# Replacements in an antibody Fv designed against a Succinivibrionaceae PilZ domain-containing protein

Target, a PilZ domain-containing protein from Succinivibrionaceae: MSGNKERRTFIRVELPIECRVILKGSVYDAKCLDLSATGMSLLLKNGSLAVGDSIQVISDDADDMPHIDAQAKVVRVIDPRSCKYGIKFEE

Starting Fv, numbered sequentially within VH and VL: VH: EVQLVESGGGLVQPGGSLRLSCAASGFTFSSYKMTWVRQAPGKGLEWIGYINSIGDVTYYASWAKSRSTISRDTSKNTVYLQMGSLRAEDMAVYYCARGNYGWFNPLAAWGQGTTVTVSS VL: AIRMTQSPSSFSASTGDRVTITCQASESSIYPLSWYQQKPGKAPKLLIYYTDKLASGVPSRFSGSGSGTDFTLTISSLQPEDFATYYCAQEYISRSYYLVFGGGTKVEIK

The predicted pose of the binder on its target:
């Protein structure tokens, strides 16, 4: 018997994906740095986010890139100097 | 409660067009991507296309791309499917479905469908 | 073109039987697989998402497994209400986005 539940739940994709972050009606440019079943890390190109912010993340239309259109919450600041954040998808 | 109600089905002539609506309630419509799926009598499920939550990105099955348009109207909480150049193989039940969060699109909510019949 | 082949296309089983349905993709995807149940005259219902996670309200007798191109839906002890057609589905990205359904597996009660 394998522990297949853990491996299948936490697939992580490392692809640069251009996206927009919407917070309270304001739109920010960002990059998705990686993806998992439950969340992603983001690099914000302008503005800043705080832990607890409720955001929407929408990927730009691009060939051969995963499509993202998700409700999420900021759960950590990974690197405040480079505006890198961890977010968790809402259900 | 989440509800999706398709309408606009009925009898159409070959070469004609369909315009279907999907009225949504019980959730924040502008936050969800939406999908159209059809099912011909006695056949399986067939994806038609998808529209993102704000309506600026759409995707279509290759067979549908040249003759289909999916759109949405946030003020009416409604998603539309327009399809032209209809043929007998387009006879089906047409469903709308609400996507889920993230970069995956499991279809967690479905309407009951609207039937399109193409006359001979 | 991507194909999803379900096996078997149909079969009969008795209440209490363990039922296994397979889904084989012609190529792998970065997206996980989902399973849907459809009863005659009704809309499909999501059973399994993320390959192995039960959708809300789905009994624990249902389970999903698999990876790569090979996926399995299992019903550990078939119940009369499980008479239905089951579809796998997976998203793909190759120059564009699309969603592909399997051909379906009809489960009939003996």
């Amino acid at each position: 018997m394998s522990g297949n539940k853990e491996r299948r739940t936490f697939i992580r994709v490392e692809l640069p994906i251009e996206c927009r972050v919407i917070l309270k009606g304001s739109v920010y440019d960002a990059k998705c740095l990686d993806l998992s079943a439950t969340g992603m890390s983001l690099l914000l190109k302008n503005g800043s986010l705080a832990v607890g912010d409720s955001i929407q993340v929408i990927s730009d239309d691009a060939d051969d890139m995963p499509h993202i259109d998700a409700q999420a919450k900021v759960v950590r600041v990974i690197d405040p100097r480079s505006c890198k954040y961890g977010i968790k998808f809402e259900e | 409660e989440v509800q999706l109600v398709e309408s606009g089905g009925g009898l159409v002539q070959p070469g004609g067009s369909l315009r279907l609506s999907c009225a949504a309630s019980g959730f924040t419509f502008s936050s969800y991507k939406m999908t159209w799926v059809r099912q011909a009598p006695g056949k399986g499920l067939e994806w038609i296309g998808y529209i993102n939550s704000i309506g600026d990105v759409t995707y279509y099955a290759s067979w549908a791309k040249s003759r289909s348009t999916i759109s949405r109207d946030t003020s009416k909480n409604t998603v539309y499917l327009q399809m032209g150049s209809l043929r007998a193989e387009d006879m089906a039940v047409y469903y709308c479905a609400r996507g889920n969060y993230g970069w995956f699109n499991p279809l967690a909510a479905w309407g009951q469908g609207t039937t399109v019949t193409v006359s001979s | 073109a991507i194909r999803m082949t379900q096996s078997p296309s149909s079969f009969s089983a008795s209440t209490g039987d363990r039922v296994t349905i397979t889904c084989q993709a012609s190529e792998s995807s970065i997206y996980p697989l989902s399973w849907y149940q459809q009863k005659p005259g009704k809309a499909p219902k999501l059973l399994i998402y993320y390959t192995d996670k039960l959708a809300s309200g789905v009994p624990s007798r249902f389970s999903g497994s698999g990876s790569g191109t090979d996926f399995t839906l299992t019903i550990s002890s078939l119940q009369p209400e499980d008479f239905a057609t089951y579809y796998c589905a997976q998203e793909y990205i190759s120059r564009s986005y699309y969603l592909v359904f399997g051909g379906g597996t009809k489960v009939e009660i003996k």

All structures and effects on binding described here were computed rather than measured, and may be mistaken.

## 1. VH S53K + VL R95N

The starting Fv was the first template. VH S53 (CDR-H2) hydrogen-bonded to target Q56 and D69, and the backbone of VL R95 (CDR-L3) to target D64. The replacements were predicted to diminish binding sharply. No reliable complex emerged. Lysine may have been too long for the serine's site, although either change could have been responsible.

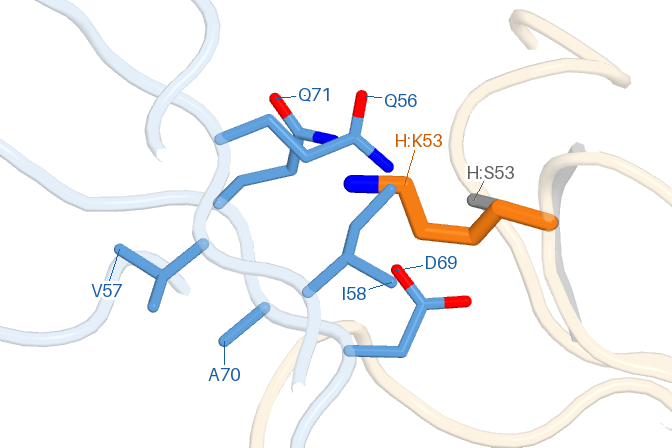
VH S53K laid onto the template's pose near target Q56, I58 and D69, with the old side chain gray, the new one orange and target residues blue. Dashes in these pictures mark polar contacts in a single prediction; the text counts only contacts that most of the models share.

## 2. VH S30R + VH S53T

VH S30 (CDR-H1) only grazed target Q56, whereas VH S53 bonded to both Q56 and D69. This pair was predicted to diminish binding greatly and could not be placed with confidence. Threonine retains a hydroxyl, so its extra methyl or the bulky arginine may have crowded the site.

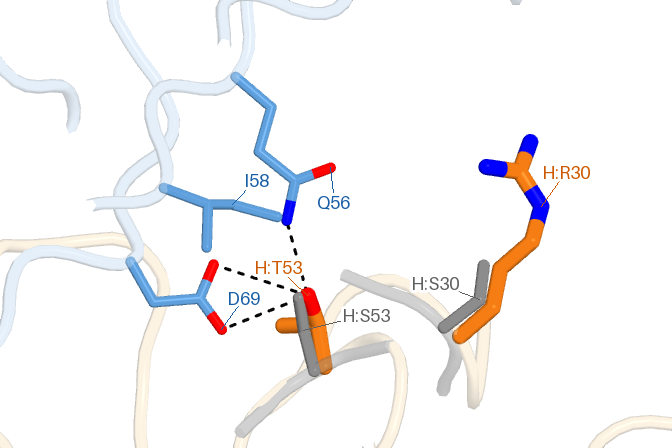
VH S53T + VH S30R near target Q56, I58 and D69.

## 3. VH S53P + VL I30V + VL Y50L

Alongside the hydrogen-bonding VH S53, this candidate altered VL I30 (CDR-L1), which lay against target P66, and VL Y50 (CDR-L2), which brushed target A37. Predicted binding diminished steeply, with no dependable binding mode. Proline lacks both a hydroxyl and a backbone NH. The failure of three different substitutes suggested a need for serine at VH 53, though none was tested alone.

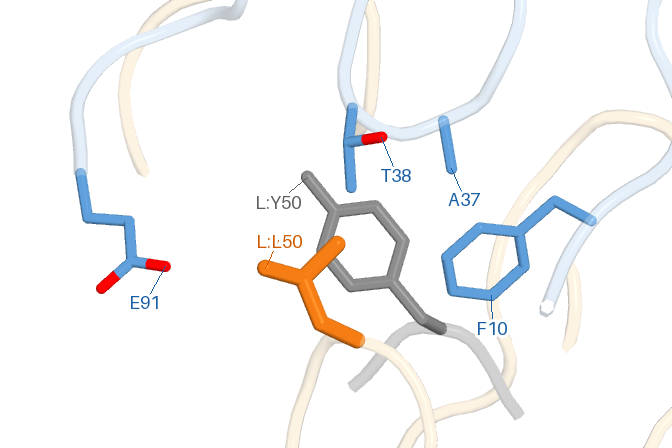
VL Y50L near target F10, A37, T38 and E91.

## 4. VL Y31F + VL Y50W

VL Y31 (CDR-L1) hydrogen-bonded to the backbone of target H67, and VL Y50 made only its marginal contact with target A37. The pair was predicted to boost binding and became the template.

VL F31 had no persistent contact, but VL W50 rested against target T38 and E91. Hydrogen bonds also formed from VH K33, N52 and G102 to target D69, H67 and E90, respectively, while some others were lost. The broader indole surface and this rearrangement may have outweighed the missing hydroxyl.

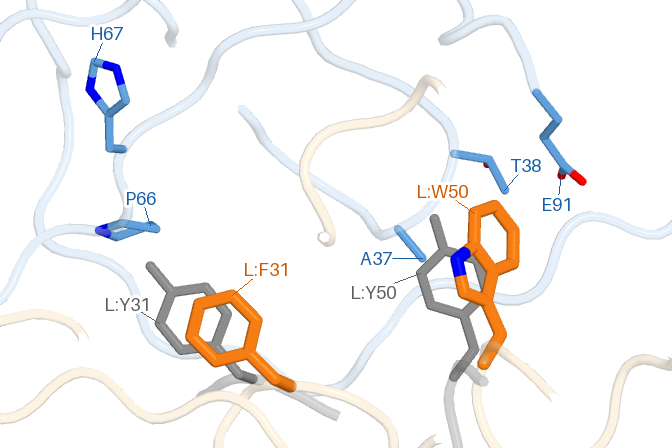
VL Y50W + VL Y31F with target A37, T38, P66, H67 and E91.

## 5. VH S31R + VH V57I

VH S31 (CDR-H1) skimmed target Q71, and VH V57 (CDR-H2) contacted target D61 and H67. The candidate was predicted to diminish binding. VH R31 engaged Q71 more closely, but VH I57 kept only D61. The recently gained hydrogen bonds of VH K33, N52 and G102 disappeared, probably costing more than the new contacts supplied.

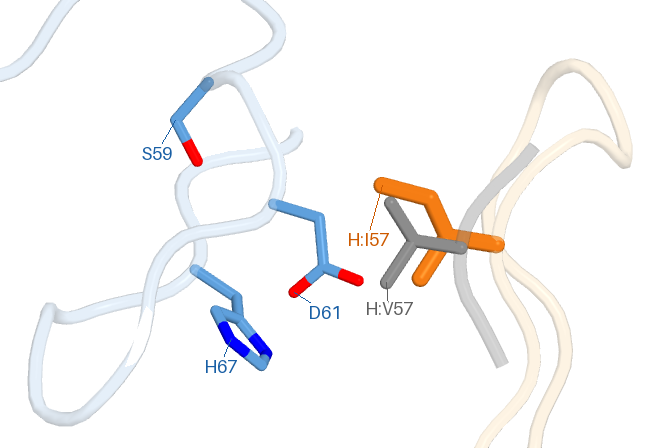
VH V57I near target S59, D61 and H67.

## 6. VH K33Y + VH V57N

VH K33 (CDR-H1) lay along target D69 and hydrogen-bonded to its backbone, while VH V57 met target D61 and H67. These replacements were predicted to diminish binding severely, leaving no credible pose. A rigid ring may have been a poor substitute for a flexible amine beside an acidic residue, but the loss of valine's nonpolar surface could also have mattered.

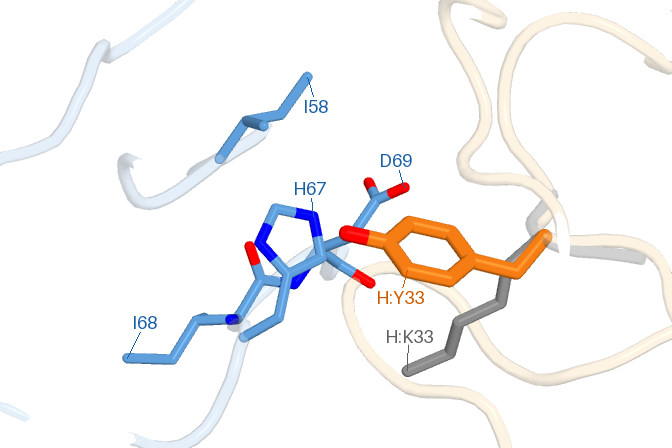
VH K33Y laid onto the template's pose near target H67, I68 and D69.

## 7. VH Y101F + VH W103F

In CDR-H3, VH Y101 touched target Q71 and E90, and VH W103 sat against the hydrophobic target residues L35, I68 and F89. A boost in binding was predicted, and both replacements were carried forward.

VH F101 formed a main-chain hydrogen bond with target Q71. VH F103 kept the tryptophan's partners and added target S36 and A37, while VL P32 reached target F10. The smaller rings may have let the loop seat more closely.

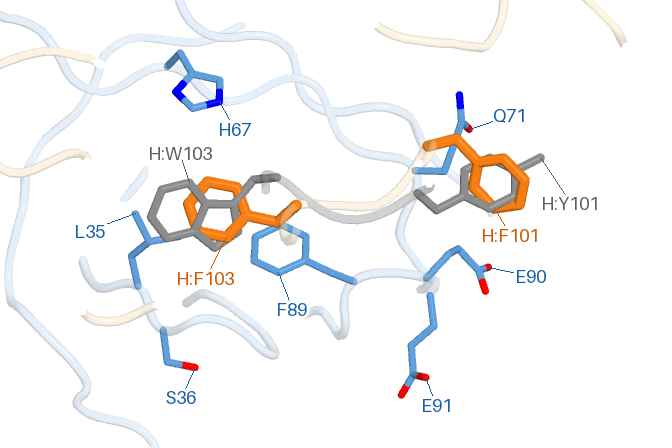
VH W103F + VH Y101F with target L35, S36, Q71, F89 and E90.

## 8. VH S31R + VH N52R

VH S31 had no lasting contact, and VH N52 (CDR-H2) leaned on target D69. Predicted binding was essentially unchanged, so the template was retained. VH R31 scarcely reached target Q71. VH R52 kept D69 and bonded to the backbone of target S59, but approached the positively charged target R20, whose salt bridge with VH D56 was lost. Gains and losses plausibly cancelled.

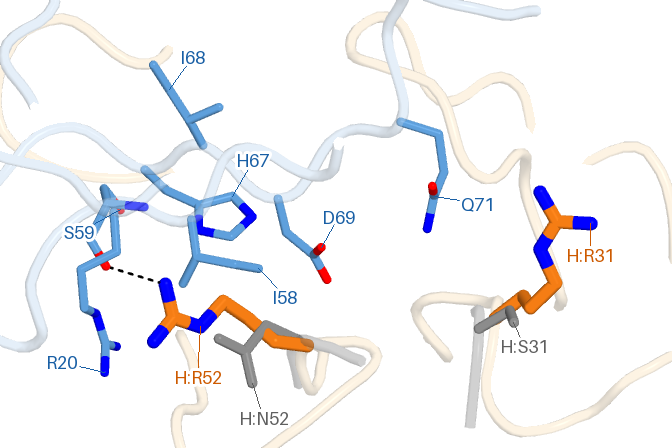
VH N52R + VH S31R with target R20, S59, D69 and Q71.

## 9. VH V57I + VH Y59T + VL I30R

In the template, VH V57 contacted target D61, and VH Y59 (CDR-H2) lay against target H67 and bonded to the M65 backbone. VL I30 touched target I11 and V13. Together the replacements were predicted to diminish binding.

The Fv moved on the target. VH I57 added target D60, VH T59 kept only H67, and VL R30 exchanged its hydrophobic contacts for a bond to the target E14 backbone. VH K33 and N52 both lost target D69, a likely cost of the movement.

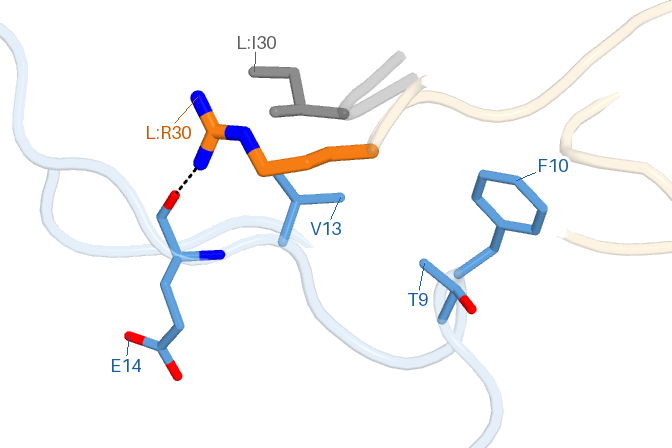
VL I30R near target F10, V13 and E14, with the template laid onto the new pose.

## 10. VH N52R + VH F101T + VL I93F

VH N52 rested on target D69, VH F101 contacted Q71 and bonded to its backbone, and VL I93 (CDR-L3) touched only target P66. This combination was predicted to boost binding and became the template.

VL F93 spread across target L15, I17, L35, P66 and I68. VH R52, although still near target R20, hydrogen-bonded to S59 and the I68 backbone. VH T101 preserved the main-chain bond to Q71, which needed no ring. Burial of the new phenyl group in a hydrophobic patch was an attractive explanation, but no candidate isolated it.

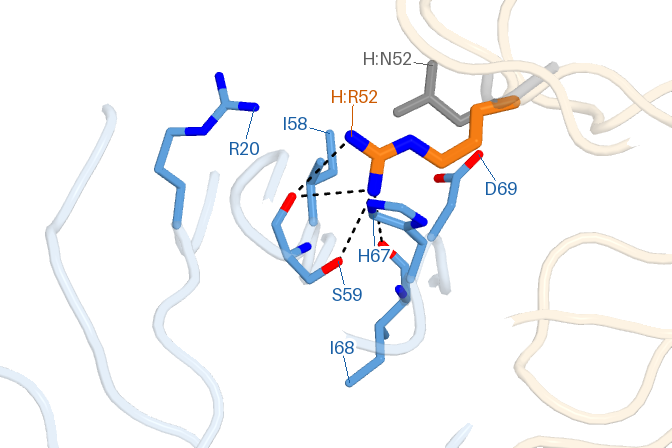
VH N52R with target R20, S59, I68 and D69.

## 11. VH S31R + VL I30R

VH S31 made no consistent contact, while VL I30 lay against target I11. The two arginines were predicted to diminish binding substantially. VH R31 formed a salt bridge with target E90, but VL R30 only skirted target F10 and I11. The Fv shifted, losing the salt bridge from VL K53 to target E91 and the contacts of VH F103 with S36 and VL F93 with L15. The new ion pair apparently could not compensate.

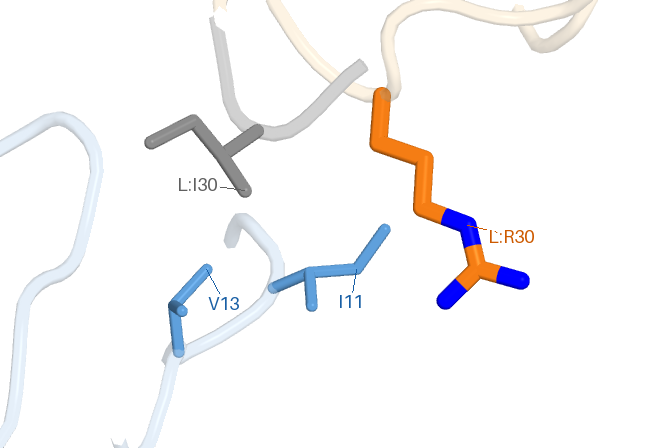
VL I30R near target I11 and V13.

## 12. VH S31R + VH Y59T + VL I30R

This candidate again replaced the unengaged VH S31 and the VL I30 beside target I11, together with VH Y59, which now both hydrogen-bonded to and rested on target H67. Binding was predicted to diminish markedly.

VH R31 paired with target E90, VH T59 touched H67 without a hydrogen bond, and VL R30 still reached I11. However, VH F103, VL W50 and VL F93 lost target S36, E91 and L15, respectively, suggesting looser seating of the aromatic residues.

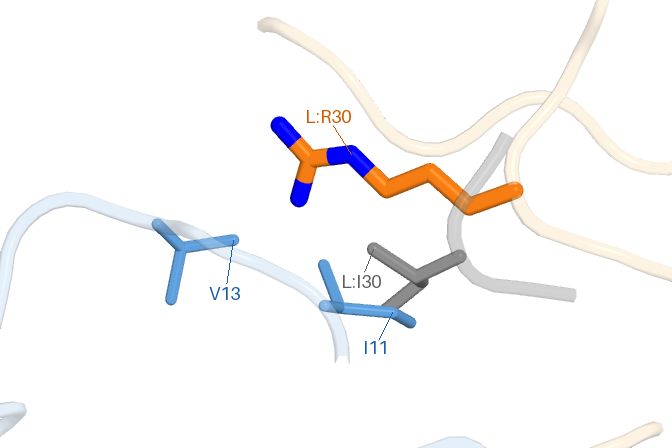
VL I30R beside target I11 and V13.

## 13. VH S31R + VH Y59T

Here the free VH S31 and VH Y59, the partner of target H67, were replaced without any VL change. Binding was predicted to stay about level, and the template stood. VH R31 grazed target Q71 and E90, and VH T59 hardly met H67, so the tyrosine's bond appeared dispensable.

Candidate 12 differed only by VL I30R, which therefore accounted for its large predicted loss. A long, charged side chain probably suited the nonpolar surface around target I11 poorly.

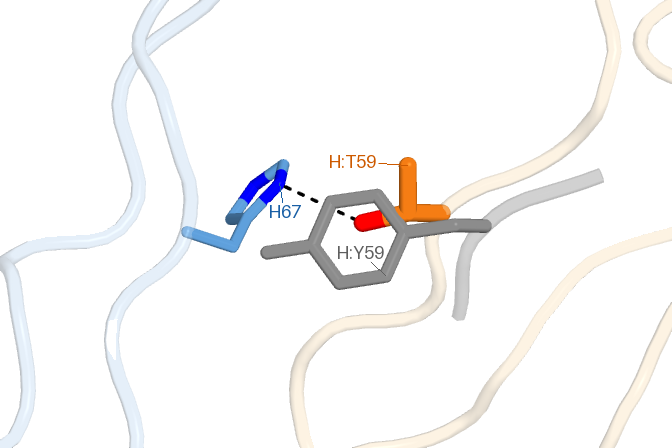
VH Y59T near target H67.

## 14. VL I30R + VL K53Q

VL I30 contacted target I11, and VL K53 (CDR-L2) formed a salt bridge with target E91. The pair was predicted to diminish binding strongly. In a displaced pose, VL R30 bonded to the target D64 backbone and VL Q53 settled against target F10 and A37. VH K33 and R52 also lost interactions with target D69, S59 and I68. The arginine was again a likely cause, so the value of the salt bridge remained unresolved.

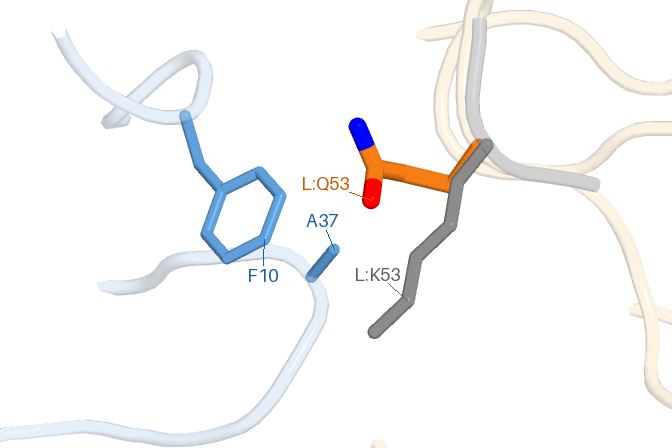
VL K53Q near target F10 and A37, with the template laid onto the new pose.

## 15. VL F31V + VL S94G

Both original residues were peripheral: VL F31 brushed target A37, and VL S94 (CDR-L3) brushed target P66. Their replacement was predicted to diminish binding considerably.

VL V31 made firmer contact with A37 and VL G94 grazed target M65 and P66, which did not explain the result. Elsewhere, VL F93 lost target L15 and L35, and VH F103 lost S36. The original residues may have supported the loops that presented these rings.

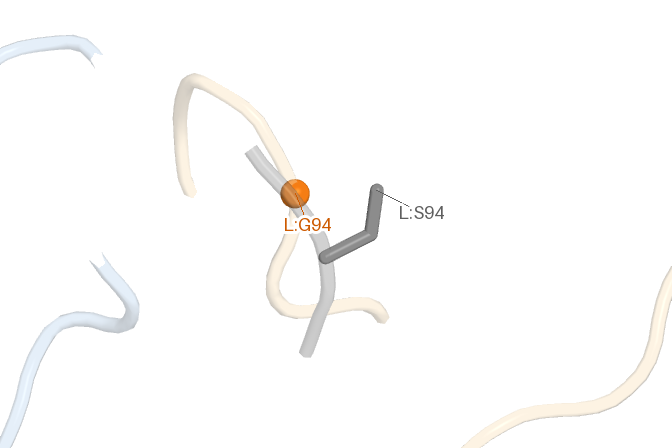
VL S94G, with no target residue close enough to be drawn.

## 16. VH K33L + VH T101V

VH K33 lay along target D69 and bonded to its backbone, and VH T101 engaged target Q71. The replacements were predicted to diminish binding by a wide margin. VH V101 preserved the Q71 interactions, whereas VH L33 had no stable contact and VH R52 lost its bonds to target S59. As in candidate 6, removal of the lysine's amine was a plausible cause, though it was not isolated.

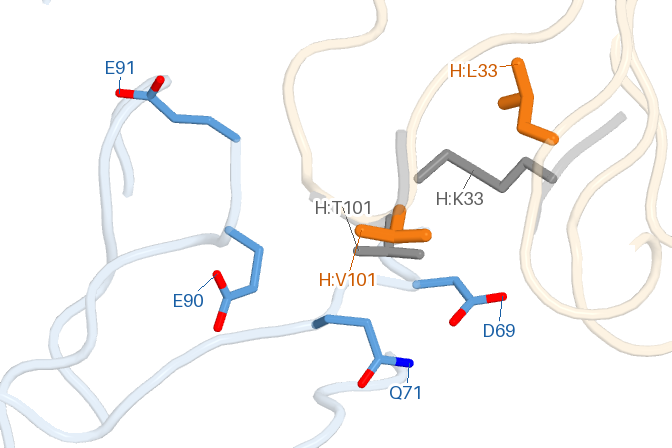
VH T101V + VH K33L with target D69, Q71, E90 and E91.

## Final design and target preferences

Candidate 10 was the best design overall and was predicted to boost binding greatly over the starting Fv. It carried VH N52R + VH Y101T + VH W103F + VL Y31F + VL Y50W + VL I93F.

Final sequence: VH: EVQLVESGGGLVQPGGSLRLSCAASGFTFSSYKMTWVRQAPGKGLEWIGYIRSIGDVTYYASWAKSRSTISRDTSKNTVYLQMGSLRAEDMAVYYCARGNTGFFNPLAAWGQGTTVTVSS VL: AIRMTQSPSSFSASTGDRVTITCQASESSIFPLSWYQQKPGKAPKLLIYWTDKLASGVPSRFSGSGSGTDFTLTISSLQPEDFATYYCAQEYFSRSYYLVFGGGTKVEIK

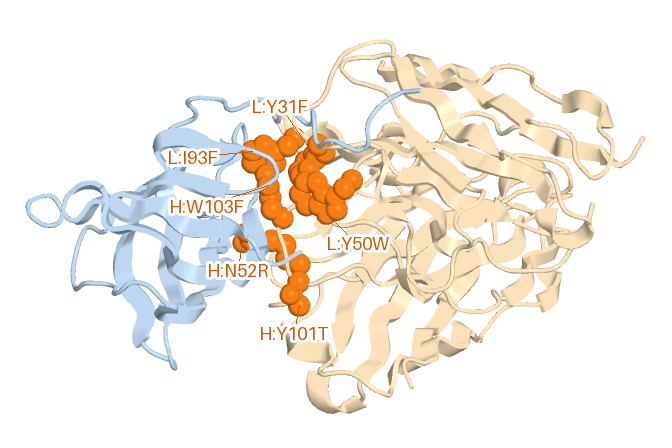
The whole final complex, with the target pale blue, the Fv pale orange and side chains that differ from the start as orange spheres.

The predictions favored phenylalanines at VH 103 and VL 93, covering the hydrophobic target surface of L15, I17, L35, I68 and F89, and tryptophan at VL 50 against F10, A37, T38 and E91. They also favored hydrogen bonding to the target strands around S59, D69 and Q71, through a small serine at VH 53, lysine at VH 33, arginine at VH 52 and the backbone of VH 101. Because replacements were made in groups, most of these individual preferences remained inferences.

The clearest change to avoid was arginine in place of the nonpolar VL I30, beside target I11. The predictions also disfavored candidates that replaced VH S53, K33 or V57, or that trimmed VL F31 and S94 together. Arginine at VH 31 brought no evident predicted benefit, even when it reached target E90.